Designing a minibinder for molybdopterin synthase

The target is the molybdopterin synthase catalytic subunit from an unclassified Helicobacter.

Target sequence: MALETGGILLHEPQSSELLIFEGALELLTLYERWNSFAQKNNYGAVINFSGIVRQESEMNKEEDGLYFEIYEPLLVKWFDSWQEKLKQKGAFLCMAHSKGFVGVGQSSFSVSILSSKRSTALQSIEEFVEDFKANAPIWKYDQISHQRFFAKARSQSIAGSGLFGELTYLDSESNNEESNTEENK

Starting binder: MALSDEELEEIFGDPEKRFSAEEVREILRNYDNPMEVLFGAREHLTDESFDDFLEAAGLPPFRER

Here is the predicted structure of the unmutated complex.
């Protein structure tokens, strides 16, 4: 379903929204949409976070950037795990991500958490963004001179709890603990 | 944490390898974060072999046919 934001609605459970864009996000339109959800649902706090593609050492600012591939079946499941956690805290989760090419200076990722109290939103955003970086099924490539190279961002992954904390979509295994006793960083 | 270069070579050293469902389940059970296995698979397997890996894991193909 295509929206006025230019994004395609991938998933919309009761207390959340997940959008996919071909190319860069339209951040101002997204913020307008997501802030209106706060008004409609009488939330008292909105926190927005957006990632901006930075120029890396070998990139030409005008021609280069990042390229993203998304494995949507697992992205929806990962997102559902998060929206259920936040729903239990009374929060509304909105996220958008690009697929394809996103140039230097443009945005590929944006999230809003809406809640009654600011502490809920402020405490949740860090956990969410760190888990997104570690566990979202999104592959990021540096695109330099029309060639693609896997980016090193995932070398700093954190032992994840999102996608595999409560889900077993590979075999429907009902293991109550998905991860070992790995320590977070 | 990402899989080490040694782990990646042991599992995905042949980019064209075709995995059985049993192999994939064993691989995914041996690592604490199965998403790091999928990241490694995507980075090291050919497109066709990665879709076979997903199929062996019981997941939809990454590529549309």
């Amino acid at each position: 379903m295509a929206l006025e934001t230019g994004g395609i609605l991938l998933h919309e459970p009761q207390s959340s929204e997940l959008l996919i864009f071909e190319g860069a996000l339209e951040l101002l339109t997204l913020y307008e949409r997501w802030n209106s959800f706060a008004q409609k649902n009488n939330y008292g706090a909105v926190i927005n976070f957006s990632g901006i593609v930075r120029q890396e050492s070998e990139m030409n600012k005008e021609e280069d950037g990042l390229y993203f591939e998304i494995y949507e079946p697992l992205l929806v499941k990962w997102f559902d795990s998060w929206q259920e956690k936040l729903k239990q805290k009374g929060a509304f989760l909105c996220m958008a991500h690009s697929k394809g090419f996103v140039g230097v200076g443009q945005s590929s990722f944006s999230v809003s958490i809406l809640s009654s109290k600011r502490s809920t939103a402020l405490q949740s955003i860090e956990e969410f963004v760190e888990d997104f970086k570690a566990n979202a099924p999104i592959w990021k490539y540096d695109q330099i001179s029309h060639q693609r190279f896997f980016a090193k961002a995932r070398s700093q992954s954190i032992a994840g709890s999102g996608l595999f904390g409560e889900l077993t979509y590979l075999d429907s295994e009902s293991n109550n603990e998905e991860s070992n006793t790995e320590e977070n960083k | 944490m990402a899989l080490s270069d040694e782990e990646l070579e042991e599992i995905f050293g042949d980019p064209e390898k075709r995995f059985s469902a049993e192999e994939v389940r064993e691989i995914l059970r041996n690592y604490d974060n199965p998403m790091e296995v999928l990241f490694g698979a995507r980075e090291h397997l050919t497109d066709e072999s990665f879709d076979d890996f997903l199929e062996a894991a019981g997941l939809p193909p990454f590529r549309e046919r």

All structures and binding outcomes here come from prediction, not measurement.

The first trial changes the binder's Arg63 to Lys. Swapped into the starting design, our initial template, this substitution does not appreciably alter predicted binding. The loop arginine only grazes the target's Glu69, and lysine finds no lasting partner as the binder shifts, so that contact seems dispensable. The template keeps arginine.

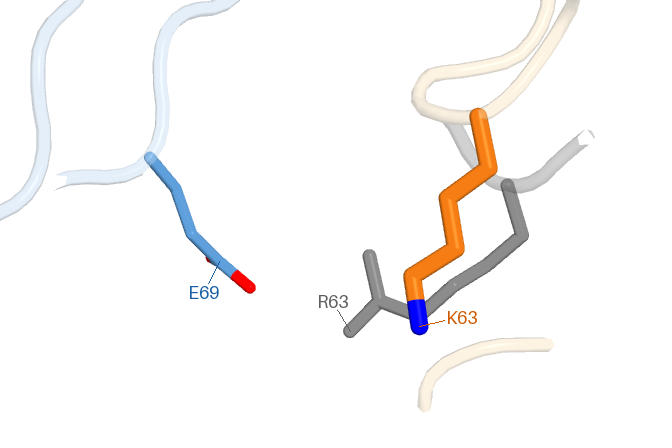
Arg63 to Lys near Glu69, with the old side chain gray, the new one orange and the target blue. In every panel, a dashed line is a polar contact in that particular model; the description keeps to bonds found in a majority of the models.

Next come Met1 to Glu, Arg29 to Ile, Asn33 to Gly and Leu59 to Trp. The predicted grip loosens sharply, leaving no reliable pose. In the template, Asn33 hydrogen-bonds to the target's Asn135, and Leu59 rests against its Tyr71, Leu74 and Leu170. Glycine cannot make that side-chain bond and tryptophan may be too bulky, but the effects cannot be separated.

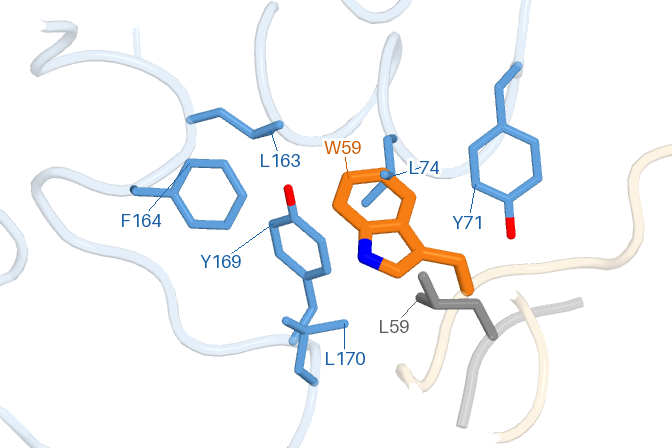
Leu59 to Trp, laid onto the template's pose, with target residues including Tyr71, Leu74 and Leu170.

The third trial changes Leu38 to Phe, Phe39 to Lys, Gly40 to Ala and Glu43 to Ile, all in helix 3. This variant outperforms the template in predicted binding and replaces it. Phe39 lay against the target's Trp139 and Arg154. In the shifted pose, Lys39 still leans on Trp139, bonds to it through the backbone, and hydrogen-bonds to the target backbone at Ala134 and Ala136. Phe38 settles against the target's Leu74, which leucine only brushed, and position 43 trades the target's Phe150 for Trp139. Ala40 makes no steady contact. Better nonpolar packing and new hydrogen bonds could both help, though no single substitution can take the credit.

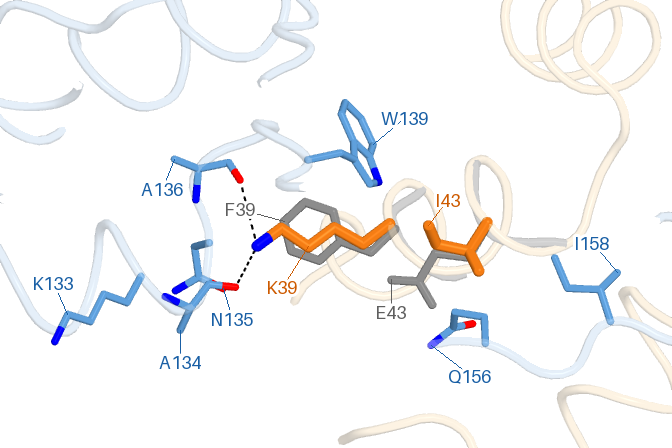
Phe39 to Lys and Glu43 to Ile near the target's Ala134, Ala136 and Trp139, with the old binder laid onto the new pose.

Now take Leu54 to Phe, in helix 4. Its predicted effect is to weaken binding severely, with no dependable pose remaining. Leucine sits against the target's Tyr71, and I suspect a larger, rigid ring cannot fit the same space. Leucine stays.

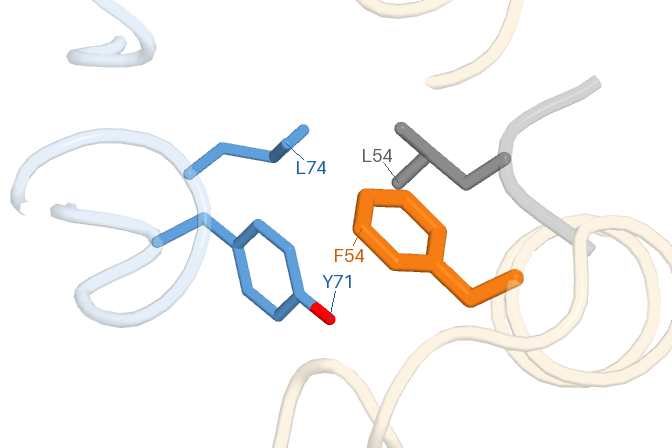
Leu54 to Phe beside the target's Tyr71 and Leu74.

The following trial combines Asn33 to Leu, Phe38 to Leu, Lys39 to Trp and Pro60 to Phe. Together they probably impair binding badly, and no convincing complex forms. Tryptophan cannot reproduce the lysine's amino group, leucine offers the target's Leu74 less surface, and replacing Pro60 may disturb a loop that touches the target's Pro73 and bonds to its Tyr71. Any of these could contribute, as could losing Asn33.

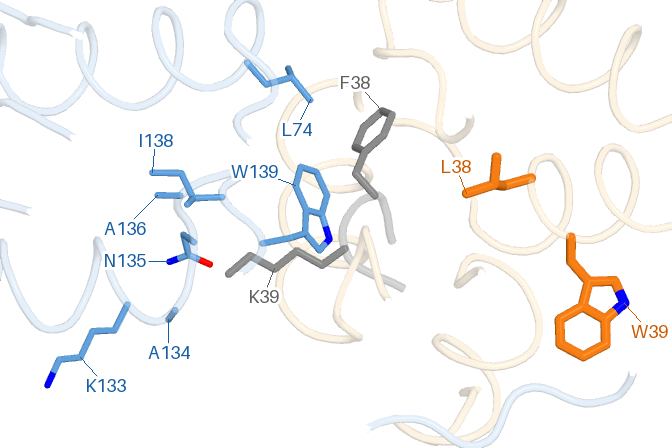
Lys39 to Trp and Phe38 to Leu, laid onto the template's pose, near the target's Leu74, Ala134, Ala136 and Trp139.

Then comes Lys39 to Glu alone. Think of it as a downgrade to predicted binding. Glutamate forms a salt bridge with the target's Arg154 and touches its Trp139 and Phe150, but the lysine's hydrogen bonds disappear, and the binder's Ile43 slips off Trp139. Backbone carbonyls need a donor, which a carboxylate cannot supply, and the salt bridge apparently does not compensate. We keep lysine.

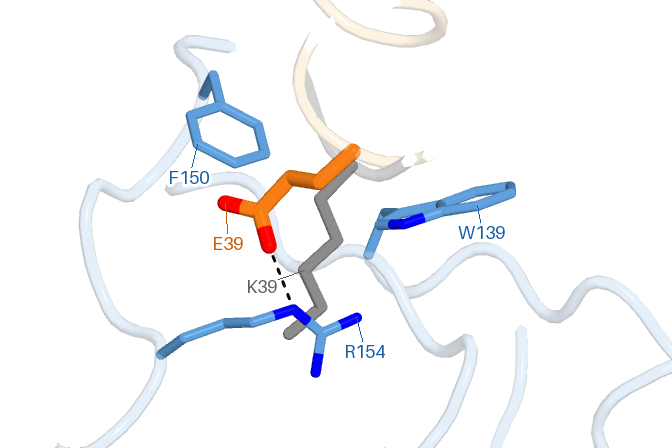
Lys39 to Glu with the target's Trp139, Phe150 and Arg154, the old binder laid onto the new pose.

Another trial changes Leu28 to Phe, in helix 2. Placed in the template, it boosts predicted binding and is carried forward. Neither side chain holds a contact with the target, but the pose shifts and the binder's Phe38 now also reaches the target's Tyr71 and Trp139. The benefit looks indirect, perhaps arising from how the binder's helices sit together.

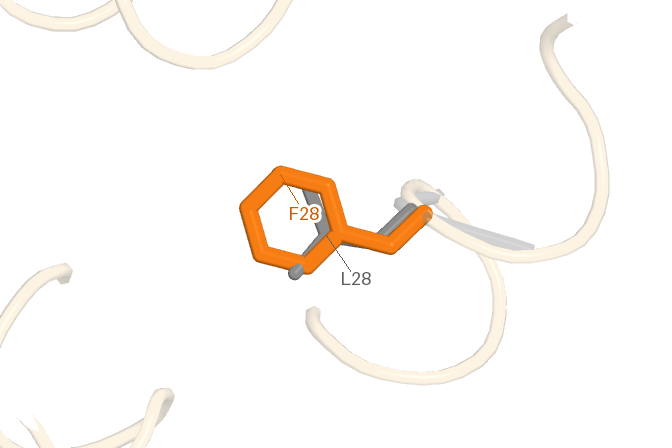
Leu28 to Phe, the old binder laid onto the new pose, with no target residue close enough to draw.

With Ile43 to Glu, the modelled grip loosens drastically and no trustworthy pose survives. Isoleucine lies against the target's Trp139 and Tyr141, where a carboxylate would plausibly be costly to bury. The starting design accommodated glutamate here, so the penalty seems to depend on the remodelled interface. Isoleucine remains.

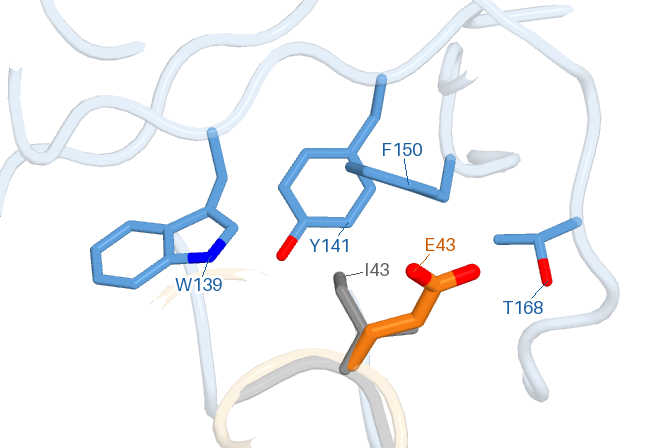
Ile43 to Glu, laid onto the template's pose, near the target's Trp139, Tyr141 and Phe150.

Next we have Ala2 to Val, Asp51 to Tyr, Leu54 to Phe and Leu59 to Phe. Predicted binding falls far short of the template's, without a credible pose. Positions 2 and 51 had no steady target contacts, whereas both leucines touched the target's Tyr71. Phe54 was already damaging alone, so this says little about the other three.

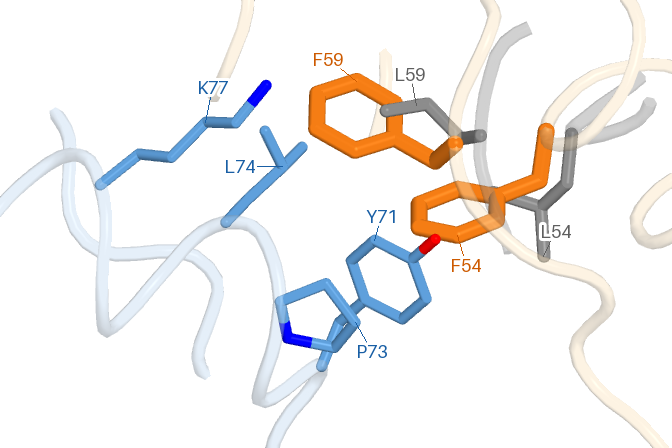
Leu59 to Phe and Leu54 to Phe, laid onto the template's pose, near the target's Tyr71 and Leu74.

Glu48 to Asp, in helix 4, leaves predicted binding essentially as it is. Neither acid engages the target. The binder moves and its Met35 loses touch with the target's Leu74, at no evident cost. The template is unchanged.

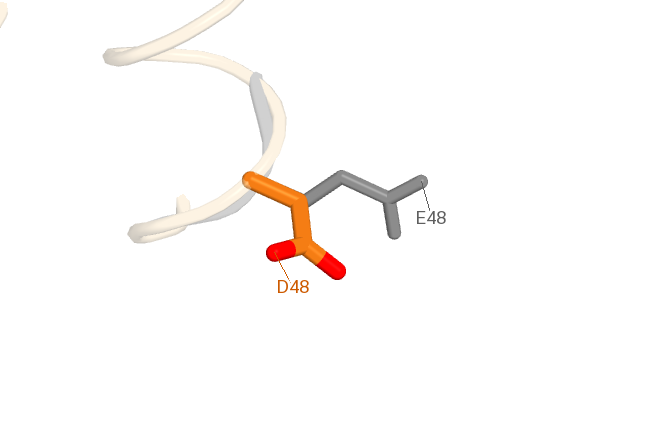
Glu48 to Asp, the old binder laid onto the new pose, with no target residue near enough to show.

The next set is Asp47 to Asn, Leu54 to Gln, Pro60 to Leu and Phe62 to Met. It is expected to impair binding heavily, and yields no reliable pose. Asp47 touched the target's Lys185, while the other three all met its Tyr71, with Phe62 also spanning its Glu69 and Trp139. Adding polarity, freeing the loop and removing a ring all at once may dismantle that patch.

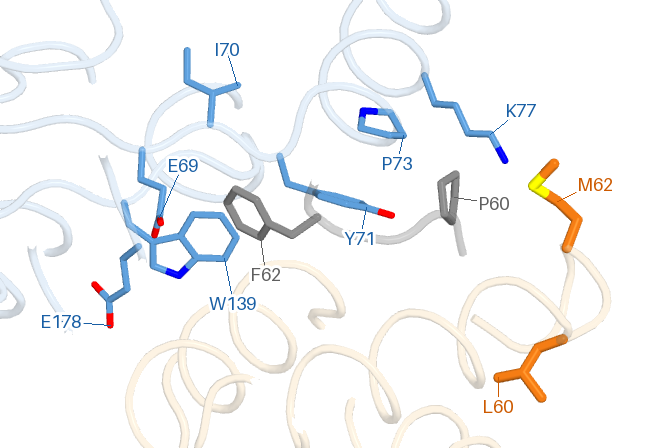
Phe62 to Met and Pro60 to Leu, laid onto the template's pose, near the target's Glu69, Tyr71, Pro73 and Trp139.

Consider Phe38 to Met, which amounts to a step down in predicted binding. The ring bridges the target's Tyr71, Leu74 and Trp139, whereas methionine reaches only Tyr71. Being hydrophobic is apparently not enough, and the breadth of the ring seems to matter. Phenylalanine stays.

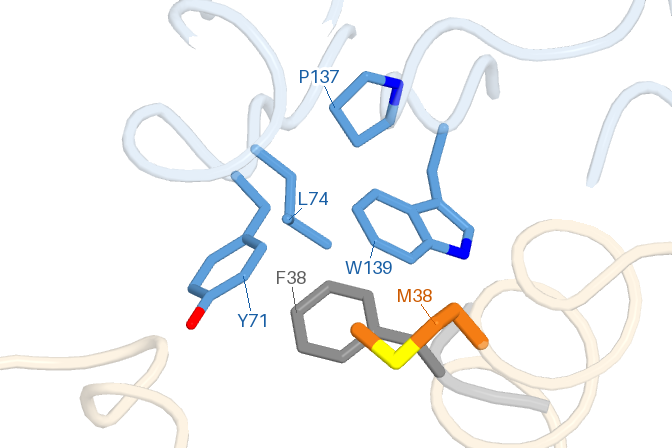
Phe38 to Met among the target's Tyr71, Leu74, Pro137 and Trp139.

Now come Met35 to Arg, Leu54 to Met, Leu59 to Glu and Arg63 to Leu. Introduced together, they greatly reduce predicted binding, leaving no convincing pose. Met35 lay against the target's Leu74, Asn135 and Pro137, and Leu59 against its Tyr71 and Leu74, so two charges land on largely nonpolar surface. That is a plausible cause, though Leu54's contact with the target's Tyr71 and Arg63's with its Thr181 are also at stake.

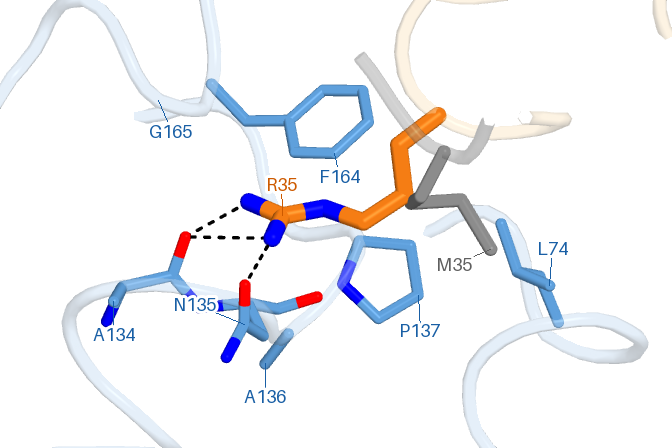
Met35 to Arg near the target's Leu74, Asn135 and Pro137.

The following trial makes Glu10 to Arg, Pro34 to Gly, Asp51 to Asn and Glu64 to Pro. The predicted grip tightens, and this becomes the template. None of the old residues held a target contact, and of the new ones only Pro64 does, against the target's Glu69. The binder's Met35 leaves the target's Leu74 as the pose shifts. Removing three acids or stiffening the tail might help, but the contacts alone do not explain the gain.

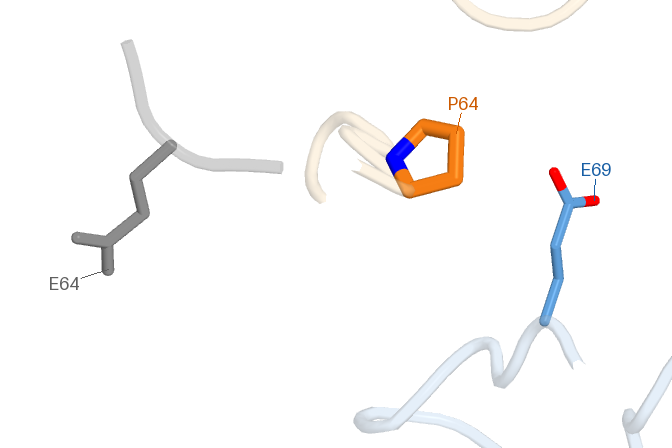
Glu64 to Pro beside the target's Glu69, with the old binder laid onto the new pose.

Then we have Leu8 to Thr, Phe38 to Leu, Asp47 to Leu and Leu54 to Phe. This variant greatly underperforms the template in predicted binding and has no dependable pose. Positions 8 and 47 had no steady target contacts. The other two substitutions shrink the side chain spanning the target's Tyr71, Leu74 and Trp139 and reintroduce Phe54, which might suffice by itself.

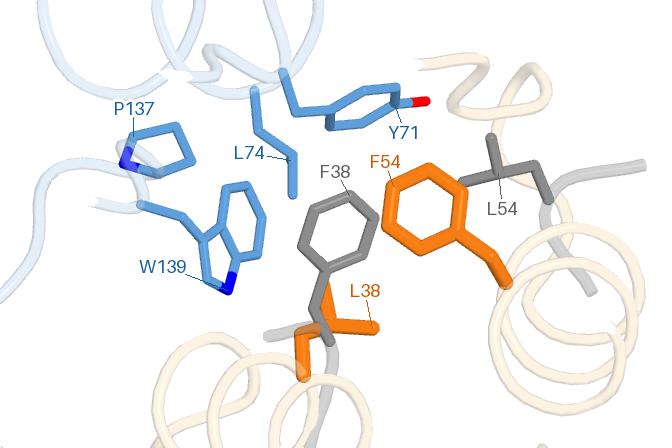
Phe38 to Leu and Leu54 to Phe near the target's Tyr71, Leu74 and Trp139.

The best design, predicted to bind far better than the start, carries Arg10, Phe28, Gly34, Phe38, Lys39, Ala40, Ile43, Asn51 and Pro64.

Final binder: MALSDEELERIFGDPEKRFSAEEVREIFRNYDNGMEVFKAARIHLTDESFNDFLEAAGLPPFRPR

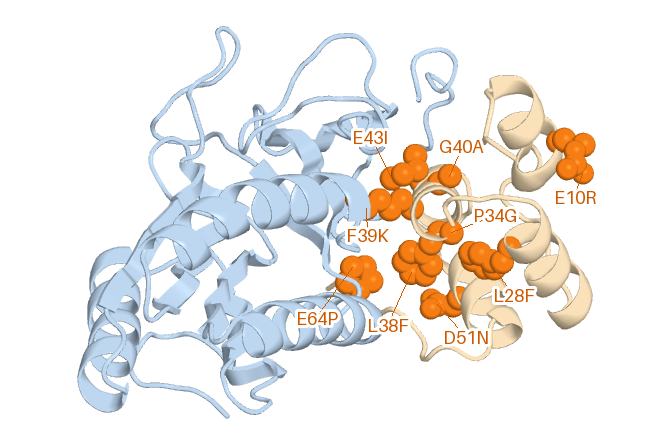
The final complex, with the target pale blue, the binder pale orange and side chains that differ from the start as orange spheres.

The predictions favor a binder that covers the target's Tyr71, Leu74 and Trp139 with well-fitted nonpolar side chains. They prefer a broad aromatic ring at binder position 38, a donor such as lysine at 39 for the target backbone around Ala136, isoleucine at 43 against the target's Trp139, Tyr141 and Phe150, and leucine at 54 against its Tyr71. Phenylalanine at 28 seems to help indirectly.

The binder's Met35, Phe50, Leu59, Pro60, Phe62 and Pro64 complete the modelled packing, and its Arg42 forms a salt bridge with the target's Glu69, though none was tested alone. In this pose, the predictions argue against glutamate at 39 or 43, methionine at 38 and phenylalanine at 54, and more tentatively against charges at 35 and 59.